A binder for this globin domain-containing protein from Mytilus faces a mixed chemical problem: a largely helical site where charged and polar side chains lie among aromatic and aliphatic ones. Covering nonpolar surface generally pays, whereas taking a polar group out of water is costly unless it finds a new partner. The structures and binding effects below, however plausible, are computed rather than measured.

Target sequence: MLISSEKQKAVMTENGTHNGVSNGTTSEPSALSEQELEAINETWTLIWNDKKNNGIELFIKLFTHFPESQNFFKDFKGLPIEEVREHKKLRAHALSVMYALKSFIDNLDDEETLDALVRKNAQNHAERGVGEREVKMLLPAFLELLNEQLQEKTTDLHKSAWTKLFGVIALVAREEQNHLK

Starting minibinder, 70 residues: MTKEEIFEILLEEAEEIAGEEISEYDKRQLRQFAEDMEEAYNNGDYEEFEELYDAALEFIKQFGNNSPIF

This is the structural model for those sequences.
Amino acid sequence: MLISSEKQKAVMTENGTHNGVSNGTTSEPSALSEQELEAINETWTLIWNDKKNNGIELFIKLFTHFPESQNFFKDFKGLPIEEVREHKKLRAHALSVMYALKSFIDNLDDEETLDALVRKNAQNHAERGVGEREVKMLLPAFLELLNEQLQEKTTDLHKSAWTKLFGVIALVAREEQNHLK
Amino acid sequence: MTKEEIFEILLEEAEEIAGEEISEYDKRQLRQFAEDMEEAYNNGDYEEFEELYDAALEFIKQFGNNSPIF
Repeated sequence: MLISSEKQKAVMTENGTHNGVSNGTTSEPSALSEQELEAINETWTLIWNDKKNNGIELFIKLFTHFPESQNFFKDFKGLPIEEVREHKKLRAHALSVMYALKSFIDNLDDEETLDALVRKNAQNHAERGVGEREVKMLLPAFLELLNEQLQEKTTDLHKSAWTKLFGVIALVAREEQNHLK
Repeated sequence: MTKEEIFEILLEEAEEIAGEEISEYDKRQLRQFAEDMEEAYNNGDYEEFEELYDAALEFIKQFGNNSPIF
């Protein structure tokens, strides 16, 4: 199971105080199947092999899909996208994010370590006002990048697997945002 | 330079910005950078070494108050 049972219980407690009934209103990510884990590892290897360029393109796609997201970055606010693409600070930041994702992918088989890594990342982002919404914005950018890397042959299995992983990251981000209140 | 020496440099910078000891999970990230930086250094790929250092500094910024990491 990708997410620890404690995390699943915490979410159920917030929504499942009703006696004996969960009517399907929760949007909890499902556990990753063995096939989905293989799909993540296989496709991540392709992305990681060109991590510097893929990291840059991930952010270019993010800013293209959600132009308002560019404003989170003082160094990029108001710059034309082609100038941002060549920016040394984007290159450094994008590579840092790729290493954070690598740490998650490398620990998909260790639920306790994965939870701790994702949660520490979420805590750091929450203090800066970045959380669930921003993680969800990143997903369509990532899926577009993935589809390009697979030469437009991305399957429903690939999409399902990465959507579930980003769903876990987004859920933890929401939890940590709520803790700061 | 060894990965241990690189890690200590990154850790010192991280703790200075944080004003406190950083978590073992954040140290794990610094160790991953240090390992890859050591490899780059040993291969004579000093451009890669500098790019990795810059990425590590971006990670370290999260311990201050002023920039989005995302």

Each variant is made from and compared with the working design, the best so far. All substitutions are in the binder.

## Variant 1

Problem: What follows from Asp26 to Glu, Glu51 to Ile, Leu52 to Met and Gln62 to Asn?

Solution: Predicted affinity falls sharply, so the starting design stays. In helix 2, Glu26 loses the salt bridge to target Lys120; in helix 3, Ile51 trades the bridge to target Lys52 for packing. Met52 leaves target Tyr99, and Asn62 keeps only a backbone hydrogen bond with target Asn124. Lost charge pairing may contribute, but the whole binder also shifts.

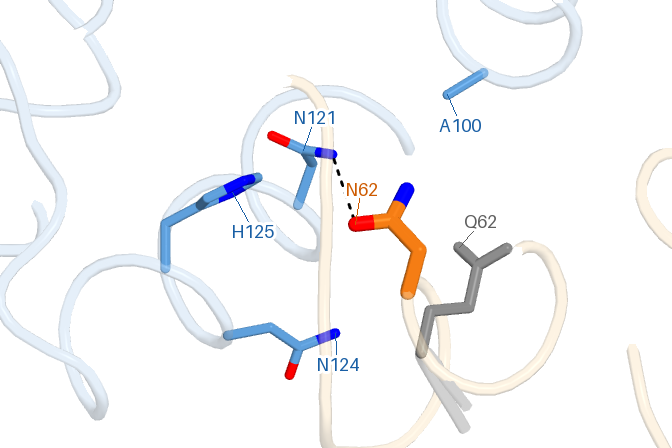
Gln62 to Asn near target Asn124 and His125, with the old binder overlaid on the new pose (old side chain gray, new orange, target blue). Throughout, dashed lines are the polar contacts of just the one model drawn; only those that persist from model to model count as bonds in the text.

## Variant 2

Problem: How does Ile69 to Pro, in the binder's tail loop, fare?

Solution: It is predicted to bind far better and becomes the working design. Ile69 lay against target Arg128, with a backbone hydrogen bond to His93. Pro69 instead meets target Phe72 and Val130. Its rigid ring probably helps settle the tail against this nonpolar surface.

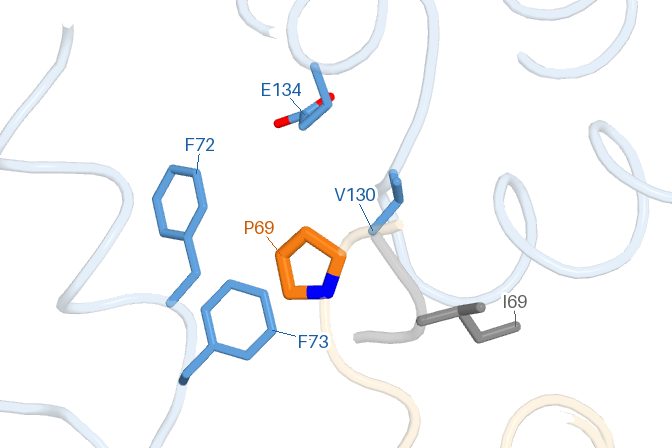
Ile69 to Pro near target Phe72 and Val130, with the old binder overlaid on the new pose.

## Variant 3

Problem: What do Tyr25 to Leu, Gln29 to Leu, Glu51 to Asp and Leu52 to Ile do together?

Solution: Computed binding goes up, and all four are kept. Leu25 covers target Ala116, Leu117 and Lys120 as tyrosine did, while Leu29 replaces a hydrogen bond to the backbone of target Tyr99 with packing. Asp51 preserves salt bridges to target Lys52 and Arg91 and now rests against Lys52; Ile52 makes only faint contact. The added packing may help, but no substitution is isolated.

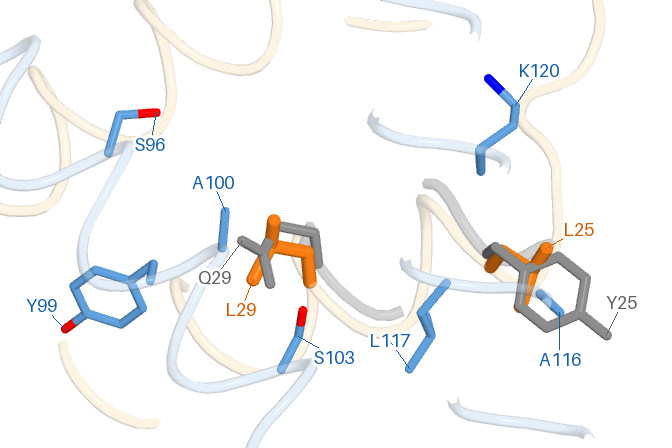
Tyr25 to Leu and Gln29 to Leu near target Tyr99, Ala116, Leu117 and Lys120.

## Variant 4

Problem: What is the effect of Ala55 to Pro in helix 3?

Solution: This substitution is expected to reduce affinity greatly and is dropped. Pro55 still touches target Leu95 and Ser96, but the backbone hydrogen bond to Ser96 disappears, as does that between binder Gln62 and target Arg128. Proline lacks an amide hydrogen and may distort a stretch suited to small, helix-forming alanine.

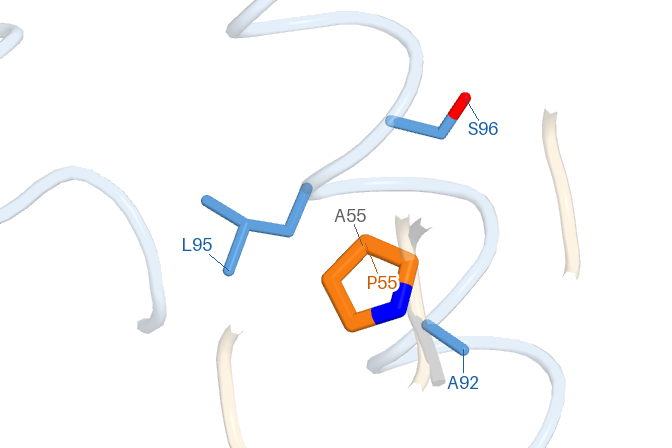
Ala55 to Pro beside target Ala92, Leu95 and Ser96.

## Variant 5

Problem: How do Leu29 to Met, Gln32 to Ser, Glu39 to Thr and Ser67 to Ala affect the prediction?

Solution: Computed binding stays about level, and none is adopted. Met29 reaches target Ala100 as well as Tyr99, while the shorter Ser32 loses target Lys102 and only grazes Tyr99. Ala67 still meets target Arg128, and position 39 has no lasting contact. Small gains and losses may cancel.

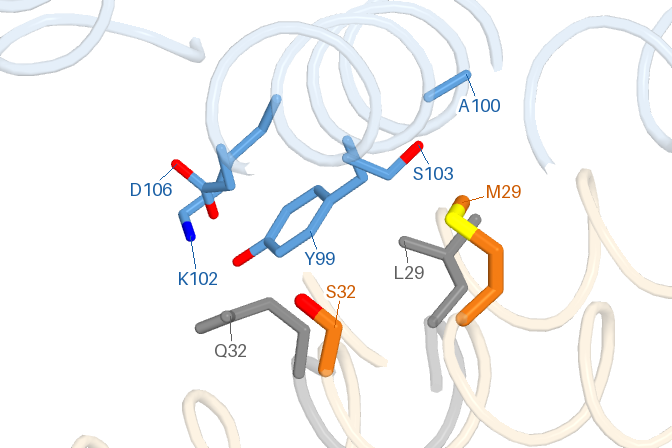
Leu29 to Met and Gln32 to Ser near target Tyr99, Ala100 and Lys102.

## Variant 6

Problem: What comes of Arg28 to Met, Leu29 to Pro, Gln32 to Ser and Ser67 to Pro?

Solution: The variant comes out ahead in the prediction and becomes the working design. Met28 exchanges a hydrogen bond to target Asn107 for nonpolar contact with Leu117. Pro29 leaves target Tyr99, Ser32 stays against it, and Pro67 remains beside target Arg128. Helix 3 gains packing against target Ser96, Tyr99 and Ala100, which may outweigh its lost backbone hydrogen bonds. A helical proline is evidently tolerable in this combination.

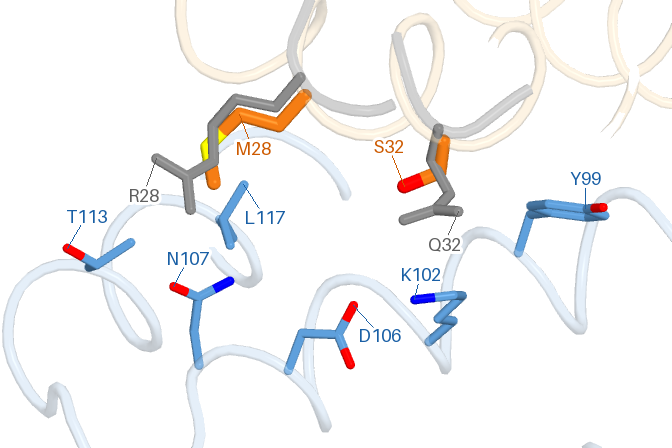
Arg28 to Met and Gln32 to Ser near target Tyr99, Asn107 and Leu117.

## Variant 7

Problem: Where do Ile52 to Arg, Glu58 to Leu, Gln62 to Ile and Pro69 to His lead?

Solution: The variant is predicted to bind far worse and is discarded. Its placement is too uncertain for new contacts to be described. Leu58 and Ile62 cannot supply the former side-chain hydrogen bonds to target His93 and Asn124, while Arg52 and His69 put polar groups at positions that faced aromatic rings. Any of these could matter.

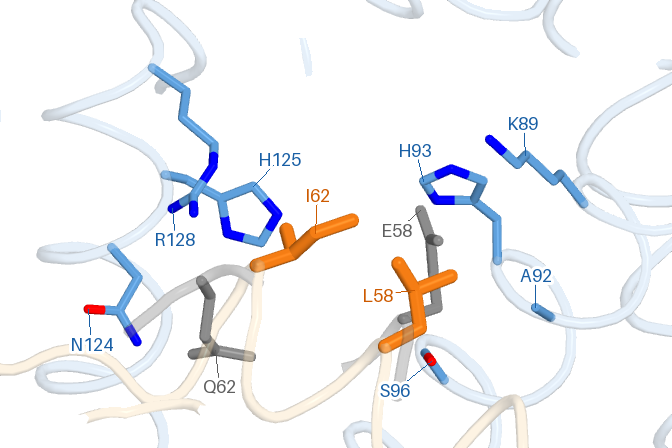
Glu58 to Leu and Gln62 to Ile with target His93, Ser96, Asn124 and His125.

## Variant 8

Problem: What happens with Phe33 to Tyr in helix 2?

Solution: Predicted affinity falls, so Phe33 stays. Either ring lies against target Tyr99, but helix 3 loses packing against target Ser96, Ala100 and His125. The added hydroxyl may disturb how the binder sits, suggesting a close fit around phenylalanine.

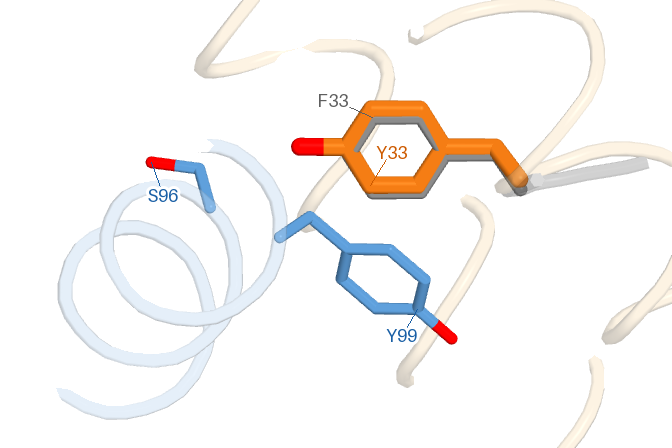
Phe33 to Tyr beside target Ser96 and Tyr99.

## Variant 9

Problem: How does a variant with Phe33 to Val, Gln62 to Ser, Asn66 to Tyr and Phe70 to Asn compare?

Solution: It comes out behind in the prediction and is set aside. Binder Phe70 nestled among target residues including Phe59, Leu62, Phe72, Phe73 and Leu138, whereas polar Asn70 finds no stable partner. Ser62 and Tyr66 lose hydrogen bonds to target Asn124 and Arg128, respectively, though Val33 still meets target Tyr99. Vacating the hydrophobic pocket is one plausible cause.

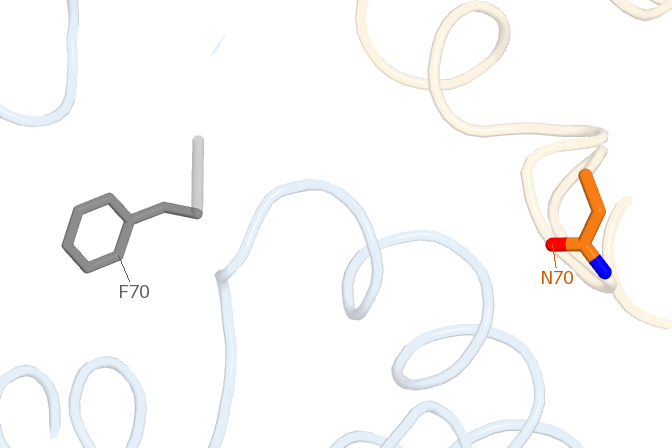
Phe70 to Asn, with the old binder overlaid on the new pose and no target residue near enough to draw.

## Variant 10

Problem: What results from Asp51 to Asn, Glu58 to Ser, Phe63 to Trp and Pro67 to Met?

Solution: Computed binding goes down steeply, and the working design stands. Neutral Asn51 forfeits the salt bridges to target Lys52 and Arg91. Ser58 keeps a hydrogen bond to target His93 without glutamate's packing, Trp63 only brushes target Asn124, and Met67 swaps packing for a backbone hydrogen bond with target Arg128. Lost charge pairing and looser packing probably combine.

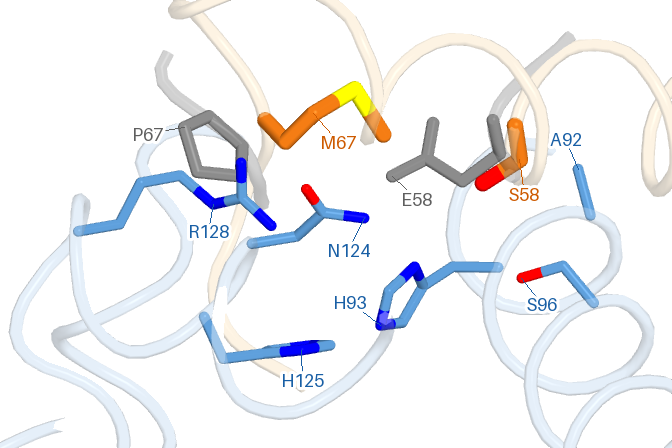
Glu58 to Ser and Pro67 to Met near target Ala92, His93 and Arg128.

## Variant 11

Problem: What does Glu48 to Asp in helix 3 do?

Solution: Predicted affinity is essentially unchanged, and Glu48 remains. Both acids form a salt bridge with target Lys52, whose flexible side chain presumably accommodates either length.

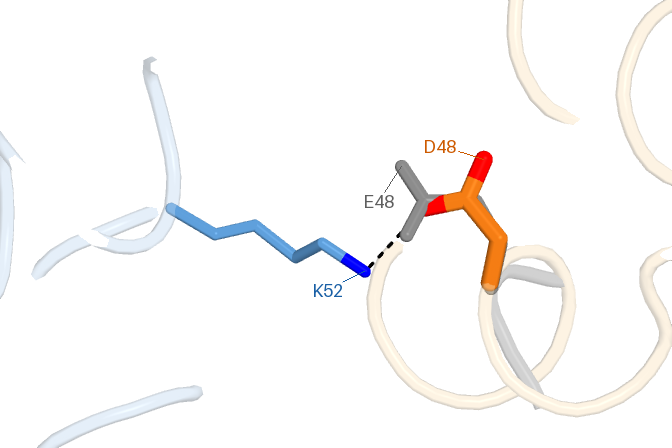
Glu48 to Asp beside target Lys52.

## Variant 12

Problem: What is the outcome of Glu13 to Lys, Glu21 to Pro, Phe59 to Trp and Asn65 to Asp?

Solution: The variant is predicted to bind about as well and is not adopted. Binder positions 13 and 21 make no lasting target contact. Trp59 only skims target Ala100, where phenylalanine rested, and Asp65 loses a backbone hydrogen bond to target Arg128. The contacts do not explain why these losses cost so little.

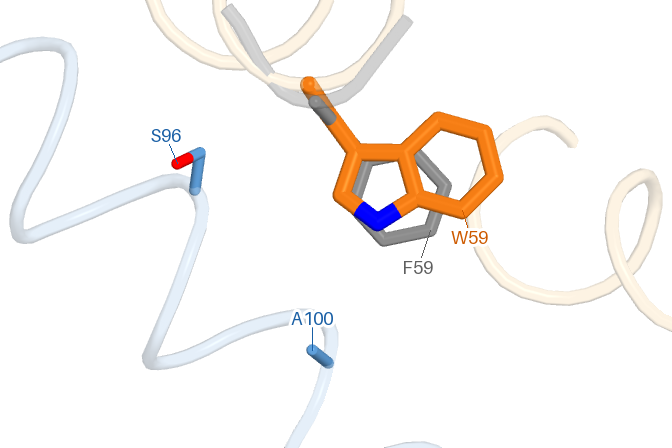
Binder Phe59 to Trp near target Ser96 and Ala100.

## Variant 13

Problem: How does Leu25 to Ile in helix 2 perform?

Solution: Computed binding holds about steady, so Leu25 is retained. Both isomers cover target Ala116, Leu117 and Lys120, suggesting that this patch accepts several hydrophobic shapes.

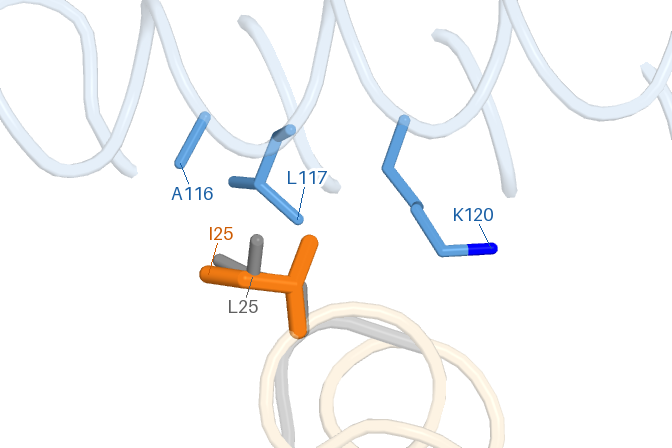
Leu25 to Ile against target Ala116, Leu117 and Lys120.

## Variant 14

Problem: What follows from Ala55 to Ile, Glu58 to Met, Phe59 to His and Pro69 to Leu?

Solution: The set is expected to reduce affinity markedly and is rejected. The binder shifts, with Leu69 leaving target Phe72 and Phe73 for a patch including Leu101 and Phe104. Ile55 keeps its neighbors and His59 hydrogen-bonds to target Ser96, but Met58 loses target His93, and binder Asp26 loses its hydrogen bond to target Asn124. The new contacts apparently cannot repay the disruption.

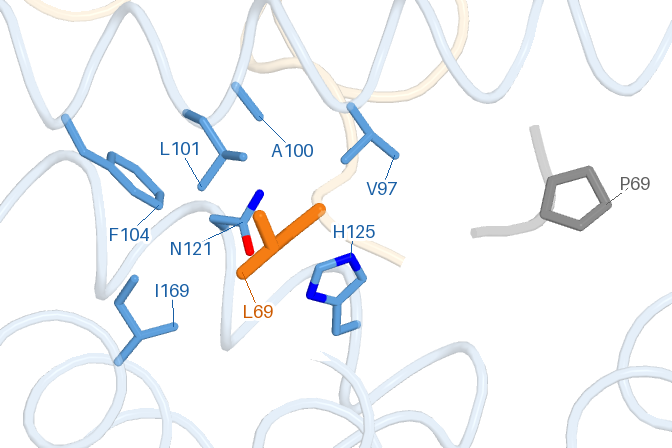
Pro69 to Leu near target Leu101, Phe104 and His125, with the old binder overlaid on the new pose.

## Variant 15

Problem: How do Leu25 to Tyr, Ser32 to Glu, Ala55 to Ser and Phe70 to Lys fare?

Solution: They come out far behind in the prediction and are not kept. Tyr25 and Ser55 stay in contact, while Glu32 pairs with target Lys102 but approaches the like-charged Asp106. Lys70 abandons the pocket, and binder Pro68 and Pro69 lose their packing too. A charged side chain probably suits this hydrophobic hollow poorly, though its effect is not isolated.

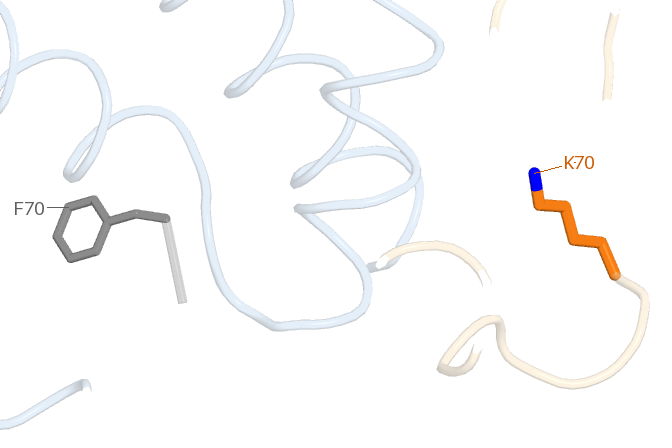
Phe70 to Lys, with the old binder overlaid on the new pose and no target residue within drawing range.

## Variant 16

Problem: What is the effect of Ile52 to Thr in helix 3?

Solution: The prediction is roughly a tie, and Ile52 stays. Threonine, also branched near the backbone, still rests against target Tyr99, perhaps through its methyl group.

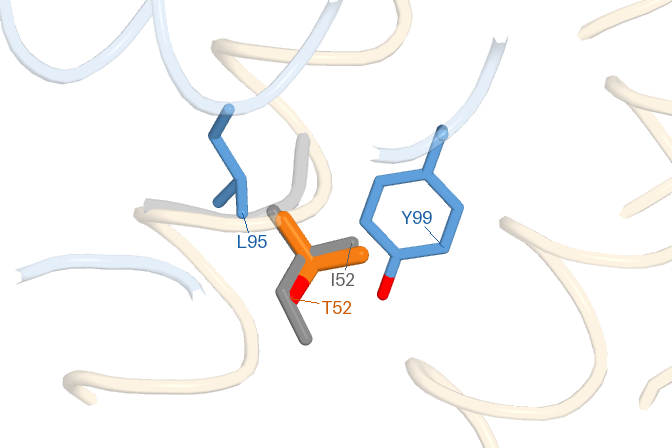
Ile52 to Thr near target Leu95 and Tyr99.

## What the predictions favor

The best design is variant 6, which also carries the substitutions of variants 2 and 3. It is predicted to bind far better than the start, with a confidently modelled interface.

Final sequence: MTKEEIFEILLEEAEEIAGEEISELDKMPLRSFAEDMEEAYNNGDYEEFEDIYDAALEFIKQFGNNPPPF

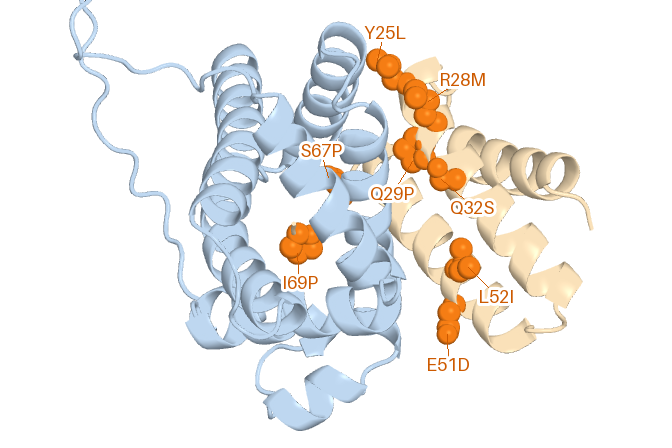
The final complex, with the target pale blue, the binder pale orange and side chains that differ from the start as orange spheres.

The predictions favor a nonpolar tail, with binder Pro69 against target Phe72 and Phe73 and binder Phe70 in the adjoining pocket. Only Pro69 shows a gain on its own. In the helices, they favor hydrophobic residues at 25 and 28 near target Leu117, phenylalanine at 33 against target Tyr99, and alanine at 55 beside target Leu95 and Ser96.

Around this packing, they favor acids at 26, 48 and 51 facing target Lys120, Lys52 and Arg91, and hydrogen bonds from binder Glu58 and Gln62 to target His93 and Asn124, though this evidence comes mostly from combined substitutions. Positions 25, 48 and 52 tolerate similar side chains. The clearest things to avoid are proline at 55 and tyrosine at 33; the combined variants also argue against a polar or charged residue at 70 and against removing those polar partnerships.